# Designing a minibinder against an Arenimonas PH domain-containing protein

The target is a PH domain-containing protein from Arenimonas, possibly a single domain of it.

Target sequence: MDERDEWLTRLRKMRLSWPVRCARTFTPEEMARLSEGLWPASLEDRWVVWHDAGLLRAWRGATGECIYEAELTVDDGGAGHCRILRVCDEPDMYTRSAADAGELDRFEGVLALLLGRRREAAA

Starting binder sequence: SEYESAEDVEEAEEIYDEFFEAKRKSPEEAEEFAKEALRKDPALFRIFLRIVQREYEKLFDEEDEEISEEEDRRFSEAGRIALDVLREYERQ

Predicted complex (target, then binder):
């Protein structure tokens, strides 16, 4: 069983959430990285990030709870377009932000853990 | 859950209509209505919340900025009331 498969047994569906307007787009290269996903080596790492079947999700590594769920529309060129970001709103899992801009900023910070990395060239 | 019967959805839509009518009168009436609806049927209340969420999501396509801002405020206030009621219930 590979590392992704082990993680997938622990990751949960989004529970109670509240949507935020999102205007994020992703290049085809970014979409490929999102589909590869961020799968940390330990549970102490903060986030699992993965796109599958039109849903880009981010989970807390320690609990497996889904905090962000973005609906993506992928166009013919392979670019992704997000208009809806669902943010976890369960009282015992996540403290909701009073402002949508705060949630969008947090989401961008999580995405940067995966998309801000440079791919290393093969030797 | 992504599975819901048509009858449950119809019942939740009635809760939705009554909740927003109560909200139009006052935030306090909306809160009281939500507490009673939640007490009677917590599972149905969660379906009602998903309907509120889905209706709010439809506004993300609205082109009239003034209408969109008014409706955004309406749903945000309503959502806050209903979500806070659920949070208090789950603490018990």
């Amino acid at each position: 069983m590979d590392e992704r498969d082990e993680w997938l047994t622990r990751l949960r569906k989004m529970r109670l959430s509240w949507p935020v307007r999102c205007a994020r787009t992703f290049t085809p290269e970014e979409m490929a990285r999102l589909s590869e996903g961020l799968w940390p080596a330990s549970l102490e790492d903060r986030w699992v990030v993965w796109h599958d079947a039109g849903l880009l999700r981010a989970w807390r590594g320690a609990t497996g709870e889904c905090i962000y769920e973005a609906e993506l529309t992928v166009d013919d060129g392979g670019a992704g377009h997000c208009r809806i970001l669902r943010v976890c709103d369960e009282p015992d899992m996540y403290t909701r932000s009073a402002a949508d801009a705060g949630e969008l900023d947090r989401f961008e910070g999580v995405l940067a853990l995966l998309l801000g990395r440079r791919r290393e060239a093969a030797a | 859950s992504e599975y819901e019967s048509a009858e449950d959805v119809e019942e939740a839509e009635e809760i939705y209509d009554e909740f927003f009518e109560a909200k139009r009168k006052s935030p306090e009436e909306a809160e009281e209505f939500a507490k009673e609806a939640l007490r009677k049927d917590p599972a149905l209340f969660r379906i009602f919340l998903r309907i509120v969420q889905r209706e709010y999501e439809k506004l993300f396509d609205e082109e009239d900025e003034e209408i969109s801002e008014e409706e955004d405020r309406r749903f945000s206030e309503a959502g806050r009331i209903a979500l806070d009621v659920l949070r208090e219930y789950e603490r018990q």

All structures and outcomes here are computed predictions, not experimental measurements.

## Helix 3 and the target strand around Trp18

Problem: In helix 3 of the binder, Gln53 hydrogen-bonds to the target's Ser17 and rests against its Trp18 and Pro19. Should we expect Gln53→Trp to boost binding?

Solution: No, expect a steep decline. The binder is no longer placed reliably on the target. The large indole probably cannot fit against this strand while reproducing glutamine's hydrogen bond. The starting binder remains the best design so far.

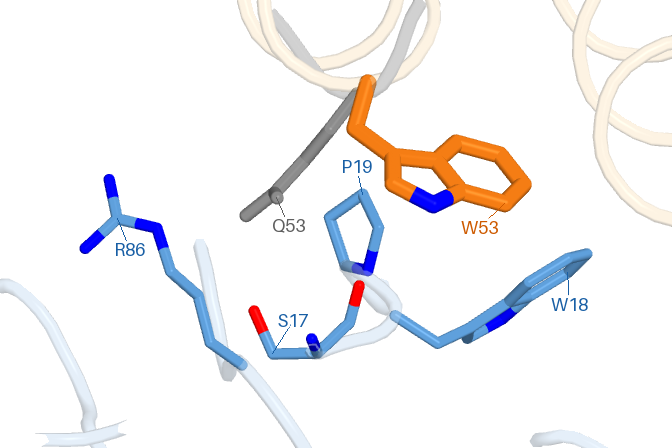
Gln53→Trp beside the target's Ser17, Trp18, Pro19 and Arg86, with the old side chain gray, the new one orange and target residues blue. In every panel, a dashed line is a polar contact in that particular model; the text goes by what most predictions agree on, which may be fewer bonds.

Problem: In which direction does Gln53→Phe, at that same contact with Ser17, Trp18 and Pro19, shift predicted affinity?

Solution: Downward; affinity likely drops. Phe53 still lies against Trp18 and Pro19, but the Ser17 hydrogen bond is gone, and the binder's Ser76 takes over from Val52 in touching Trp18. Both aromatic replacements suggest that this spot suits a slender polar side chain, so Gln53 stays.

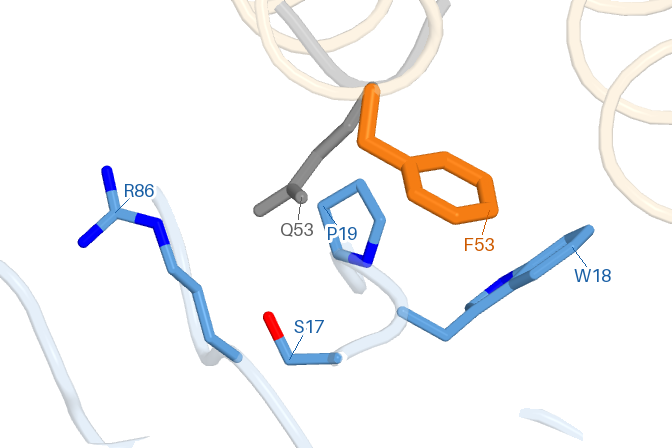
Gln53→Phe with the target's Ser17, Trp18, Pro19 and Arg86.

Problem: The binder's Tyr56 covers the target's Trp18 and Pro19. Its Glu57 touches Pro19 and Ile84 and forms a salt bridge with Arg86, close to the target's acidic Glu71. In helix 4, binder Glu90 sits near the target's own Glu90. Is the binder predicted to be worse after Tyr56→Ser/Glu57→Ala/Glu90→Asp than the best design so far?

Solution: Yes, it is predicted to bind far worse, with no dependable placement, and is discarded. Losing an aromatic surface and a salt bridge together is a plausible cause, though no single replacement can be blamed.

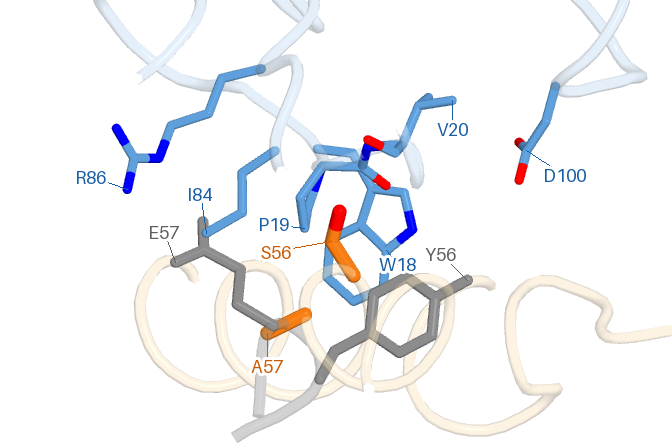
Tyr56→Ser and Glu57→Ala overlaid on the earlier pose, with the target's Trp18, Pro19, Val20, Ile84, Arg86 and Asp100.

## The contacts of binder Leu83 and Phe60

Problem: In helix 4, the binder's Leu83 nestles against the target's Leu16, Trp18 and Asp89. Binder Asp84 has no consistent partner, and Glu90 faces a like charge. Should we expect Leu83→Phe/Asp84→Ala/Glu90→Ala to strengthen binding?

Solution: No, expect a large loss; the complex has no trustworthy arrangement, and the set is dropped. A rigid ring may crowd the space that leucine fills, but this round cannot separate that effect from the removal of the two acids.

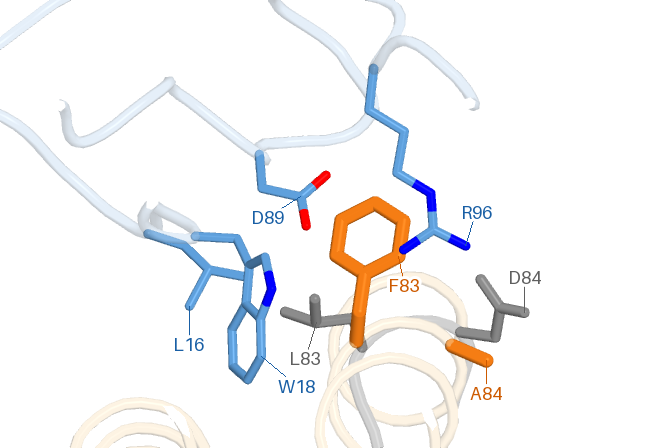
Leu83→Phe and Asp84→Ala overlaid on the earlier pose, with the target's Leu16, Trp18, Asp89 and Arg96.

Problem: Phe60, in binder helix 3, lies across the target's Pro19, Val20, Arg21 and Ile84. Which way does Phe60→Gln move predicted affinity?

Solution: Sharply downward. The binder finds no convincing position, so Phe60 is retained. A flexible polar amide is probably a poor substitute for a flat ring on this largely nonpolar patch.

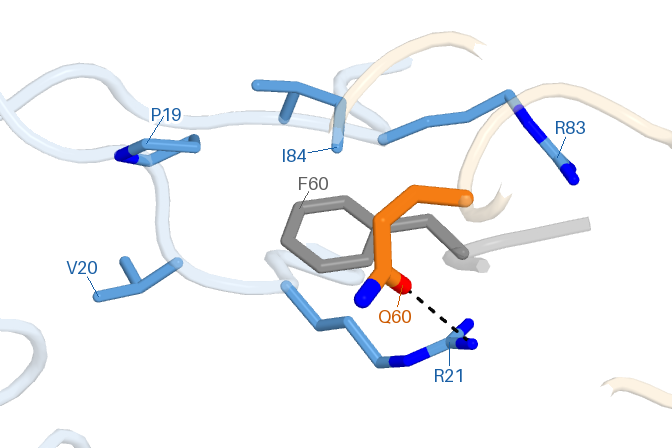
Phe60→Gln with the target's Pro19, Val20, Arg21, Arg83 and Ile84.

## The binder's amino-terminal region and the contacts near Pro19 and Asp89

Problem: Glu2, in the binder's opening loop, makes a salt bridge with the target's Lys13. Is the binder expected to be worse after Glu2→Trp?

Solution: No, it is predicted to bind better, and it becomes the best design so far. Trp2 makes no lasting contact with the target, while the binder's distant Arg80 gains a salt bridge to the target's Asp89. The Lys13 pairing appears dispensable, but the contacts do not explain how tryptophan helps.

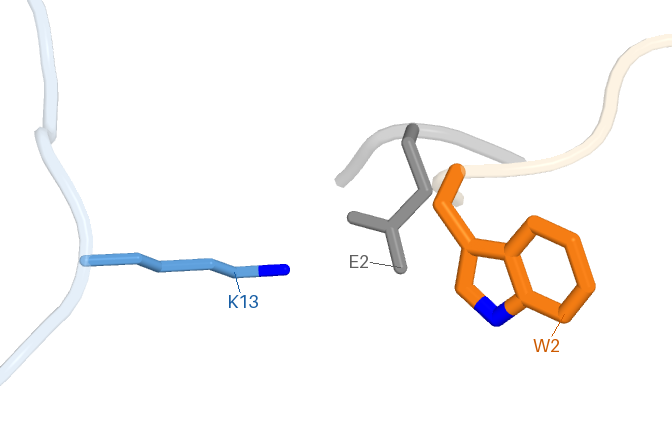
Glu2→Trp with the target's Lys13.

Problem: Binder Tyr56 still presses on the target's Trp18 and Pro19. Should we expect Tyr56→Phe, which removes only a hydroxyl, to boost binding?

Solution: No, expect a decline, so tyrosine stays. Phe56 keeps the same partners, but contacts shift around it. Binder Arg46 pairs with the target's Glu90, Leu49 replaces Leu83 against the target's Leu16, Gln53 changes how it bonds to Ser17, and the Arg80 bridge to Asp89 disappears. The hydroxyl may help set the binder's seating, although it has no identified partner.

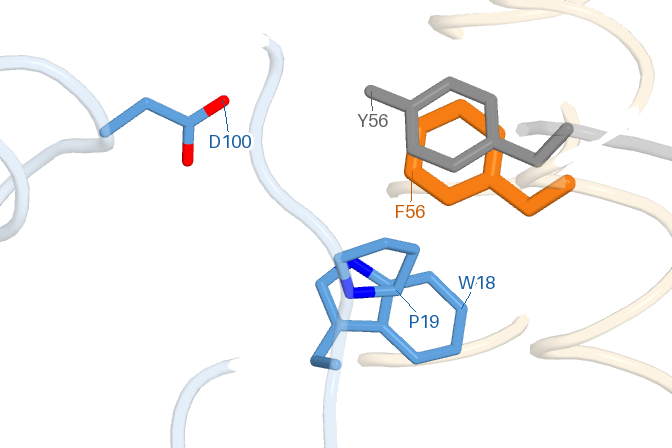
Tyr56→Phe with the target's Trp18, Pro19 and Asp100.

Problem: Glu14, in binder helix 1, has no regular contact with the target. In which direction does Glu14→Arg shift predicted affinity?

Solution: Downward, and the replacement is set aside. Arg14 makes no regular contact either, so the interface offers no explanation. The charge reversal might disturb the binder's own helices.

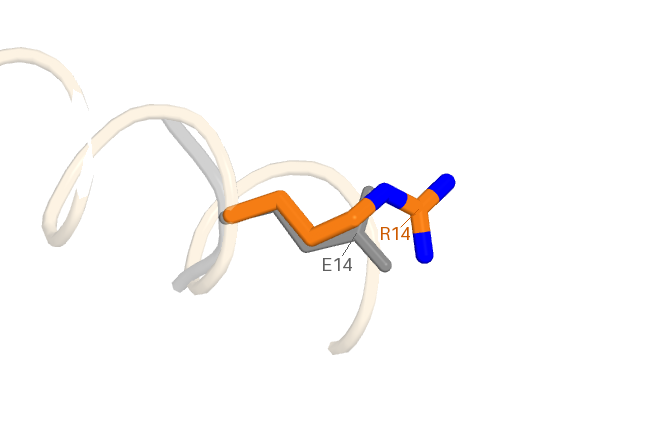
Glu14→Arg, with no target residue near enough to be drawn.

Problem: In helix 4, the binder's Arg87 forms a salt bridge with the target's Asp89, hydrogen-bonds to that residue's backbone and leans on Pro91. Is the binder predicted to be worse after Arg87→Asp?

Solution: Yes, it likely binds worse. Asp87 still touches Pro91 but now puts a negative charge beside Asp89, probably turning attraction into repulsion. A new hydrogen bond from binder Ser68 to the target's Arg21 does not make up the difference, and Arg87 stays.

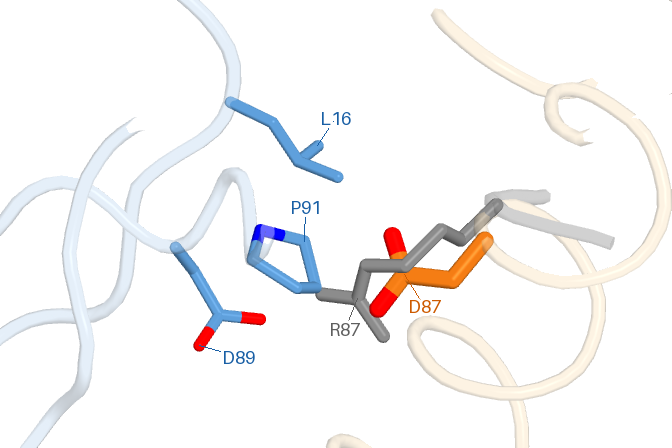
Arg87→Asp with the target's Leu16, Asp89 and Pro91.

## Helix 3 and the target strand carrying Ile84 and Arg86

Problem: Binder Glu57 touches the target's Pro19 and Ile84, with the opposite charge of Arg86 and the like charge of Glu71 both nearby. Should we expect Glu57→Arg to improve binding?

Solution: No, expect a severe decline, with no credible docking. Arginine could in principle pair with Glu71, but it would also confront Arg86. The existing salt bridge seems to matter more, and Glu57 is kept.

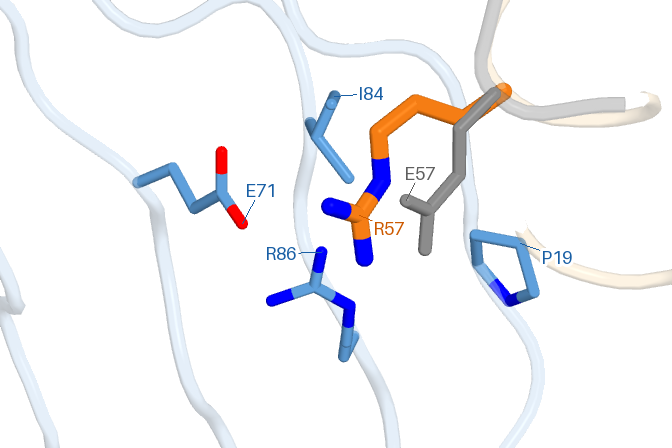
Glu57→Arg overlaid on the earlier pose, with the target's Pro19, Glu71, Ile84 and Arg86.

Problem: Return to the binder's Phe60, spanning the target's Pro19, Val20, Arg21 and Ile84. Which way does Phe60→Ala move predicted affinity?

Solution: Far downward. The binder's placement becomes uncertain, and the variant is dropped. Alanine is nonpolar and suits a helix, but its methyl group is presumably too small to cover this patch.

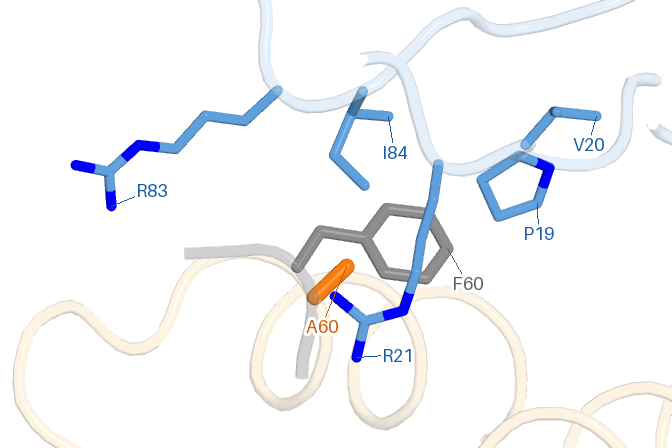
Phe60→Ala with the target's Pro19, Val20, Arg21, Arg83 and Ile84.

Problem: Phe60→Gln comes up again at the same patch, now in the design carrying Trp2. Is this binder expected to be worse than the best design so far?

Solution: Yes, it is predicted to bind much worse and again lacks a reliable placement. Whatever Trp2 contributes, it does not appear to compensate for the missing ring, so Phe60 remains.

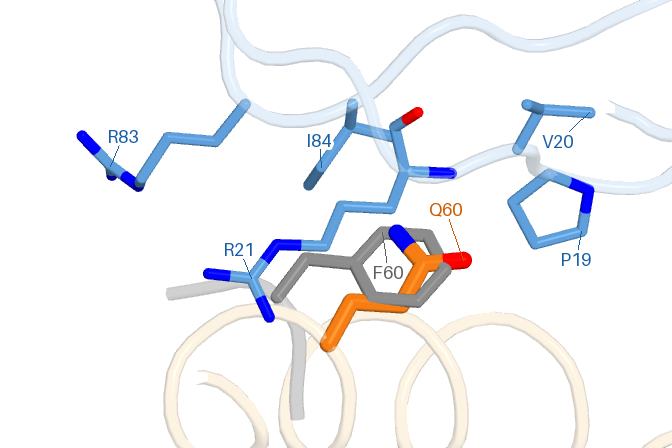
Phe60→Gln overlaid on the earlier pose, with the target's Pro19, Val20, Arg21, Arg83 and Ile84.

## Along helix 4

Problem: The binder's Glu90 lies close to the target's Glu90, acid against acid. Should we expect the binder replacement Glu90→Leu to boost binding?

Solution: No, expect a decline, and Glu90 stays. Leu90 only grazes the target's Pro91. Binder Ser68 and Asp72 engage the target's Arg21, and Gln53 meets Pro19, but Gln53 loses its bond to the Ser17 backbone and Arg80 its bridge to Asp89. Leucine may find too little nonpolar surface here to offset that rearrangement.

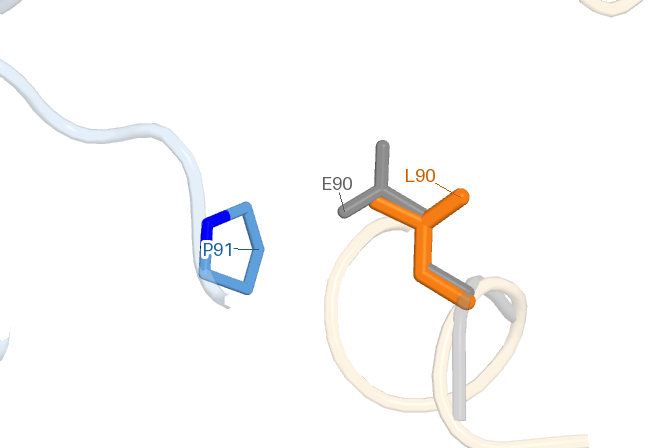
Glu90→Leu with the target's Pro91, the previous binder overlaid on the new pose.

Problem: Binder Gly79 just brushes the target's Trp18. In which direction does Gly79→His shift predicted affinity?

Solution: Upward; affinity likely rises, and this becomes the best design so far. His79 sits against Trp18, probably filling space that glycine leaves empty, and a side chain may also steady the helix. The gain comes even though binder Leu83 leaves Trp18, Leu86 leaves the target's Leu16, and Gln53 loses its bond to the Ser17 backbone.

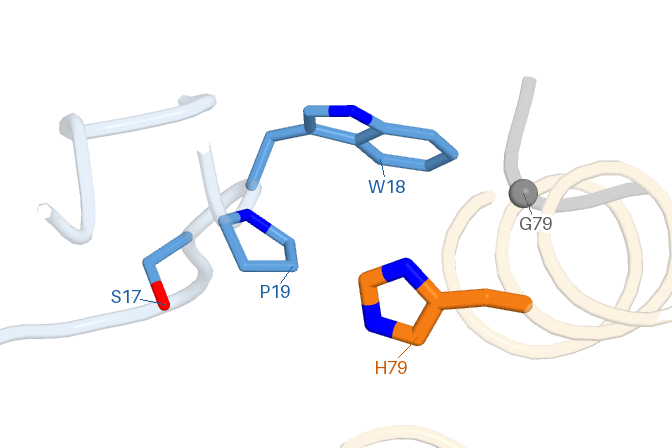
Gly79→His with the target's Ser17, Trp18 and Pro19.

Problem: In the design with His79, the neighboring Arg80 has no persistent target contact. Is the binder predicted to be worse after Arg80→Lys?

Solution: No, it likely binds about the same. Lys80 also lacks a steady partner, and binder Ser68 gains a hydrogen bond to the target's Arg21. Keeping a long, positive side chain probably changes little, and Arg80 is carried forward.

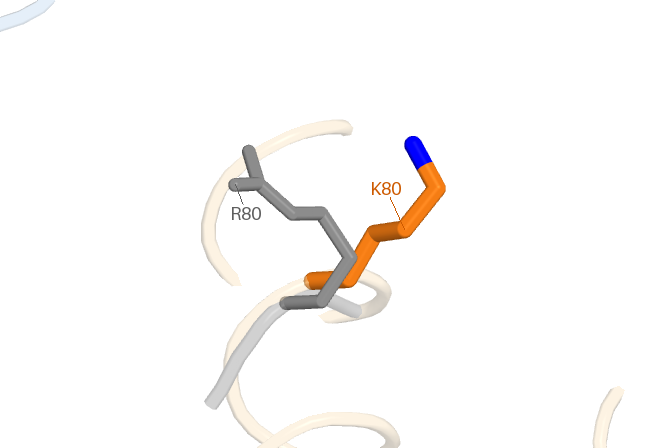
Arg80→Lys, the previous binder overlaid on the new pose, with no target residue near enough to be drawn.

## Around the target's Arg21, Arg83 and Arg86

Problem: Binder Leu49 in helix 3 touches the target's Leu16. Glu57 meets Pro19 and Ile84 and pairs with Arg86, while Asp72 in helix 4 pairs with Arg21. Should we expect Leu49→Val/Glu57→Asp/Asp72→Val to strengthen binding?

Solution: No, expect a large drop, with no well-defined complex, so none of these is kept. Aspartate may be too short to reach Arg86, and valine cannot form a salt bridge with Arg21, but the individual effects are unresolved.

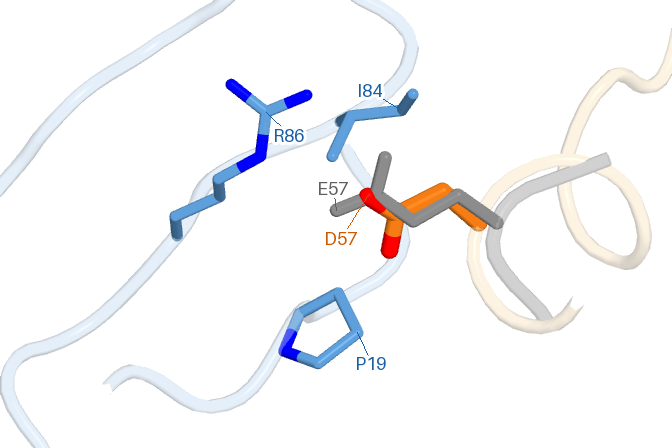
Glu57→Asp overlaid on the earlier pose, with the target's Pro19, Ile84 and Arg86.

Problem: Binder Glu57 pairs with the target's Arg86, Phe60 covers Pro19 through Arg21 and Ile84, and Ser76 in helix 4 skims Trp18. Which way does Glu57→Asp/Phe60→Trp/Ser76→Leu move predicted affinity?

Solution: Steeply downward; the binder has no settled position, and the set is dropped. The shorter acid is shared with the previous round, which makes it a suspect, but added bulk at 60 or 76 could equally be responsible.

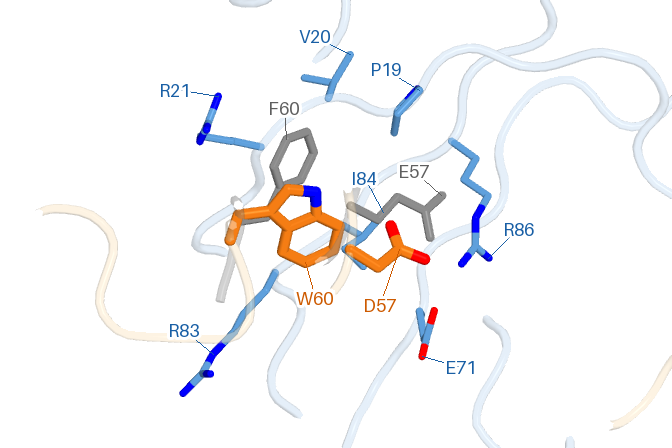
Glu57→Asp and Phe60→Trp overlaid on the earlier pose, with the target's Pro19, Val20, Arg21, Glu71, Arg83, Ile84 and Arg86.

Problem: Binder Asp61 in helix 3 forms a salt bridge with the target's Arg83. Neither binder Ile67, in a loop, nor Arg91, in helix 4, has a steady target contact. Is the binder expected to be worse after Asp61→Leu/Ile67→Val/Arg91→Lys?

Solution: No, it is predicted to bind better, and all three replacements are kept. Leu61 lies against Arg83 and Ile84, Val67 lightly touches Arg21, and Lys91 stays clear. The binder's Phe60 gains a backbone hydrogen bond to Arg83, and Arg87 adds packing against Asp89. Extending the nonpolar surface beside Phe60 may be worth more than the lost salt bridge, though Leu61 is never tested alone.

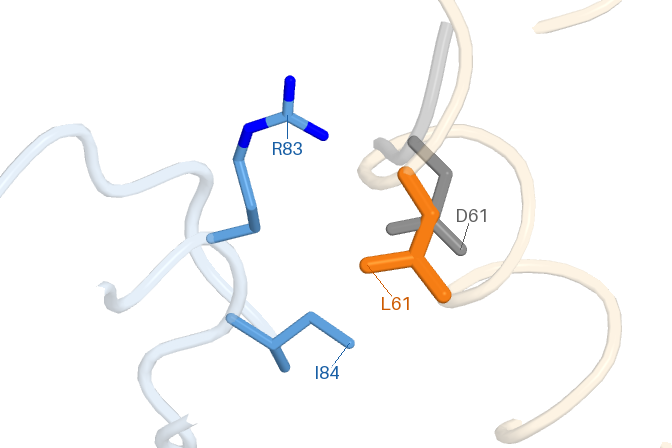
Asp61→Leu with the target's Arg83 and Ile84.

## The whole interface

The best design overall carries Glu2→Trp/Asp61→Leu/Ile67→Val/Gly79→His/Arg91→Lys. It is predicted to bind far better than the starting binder, and its interface is modelled with confidence.

Final binder sequence: SWYESAEDVEEAEEIYDEFFEAKRKSPEEAEEFAKEALRKDPALFRIFLRIVQREYEKLFLEEDEEVSEEEDRRFSEAHRIALDVLREYEKQ

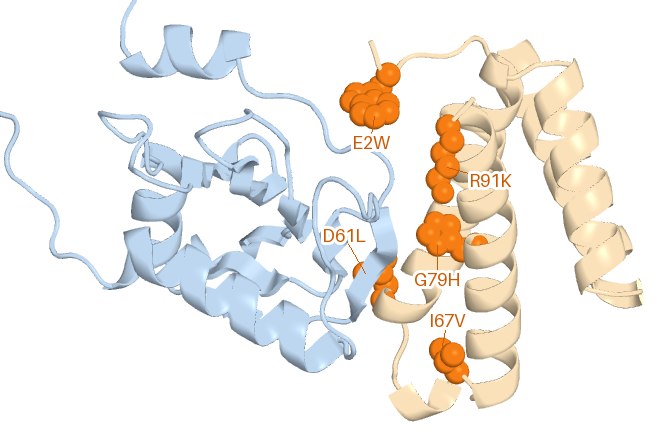
The final complex, with the target pale blue, the binder pale orange and side chains that differ from the start as orange spheres.

What does this target want from a binder? The predictions favor a helix 3 that lies across the target's strands, with a slender hydrogen-bonding Gln53 at Ser17, Tyr56 over Trp18 and Pro19, a long acidic Glu57 reaching Arg86, and an aromatic Phe60 on Pro19, Val20, Arg21 and Ile84. Nonpolar Leu61 extends that patch, though its support comes only from a combined replacement.

In helix 4, they favor the His79 ring against the target's Trp18 and a positive Arg87 at Asp89. The final model also pairs binder Asp72 with Arg21 and Arg80 with Asp89, although lysine at 80 scores about as well in the design where it is tried. Trp2 is favored for reasons the contacts leave open.

The predictions argue against aromatics at binder position 53, small or polar residues at 60, removal of the Tyr56 hydroxyl, and charge reversal at 14, 57 or 87. They also caution against judging by charge alone: two salt bridges are given up in designs predicted to bind better, while swapping the like-charged Glu90 for leucine is predicted to weaken binding.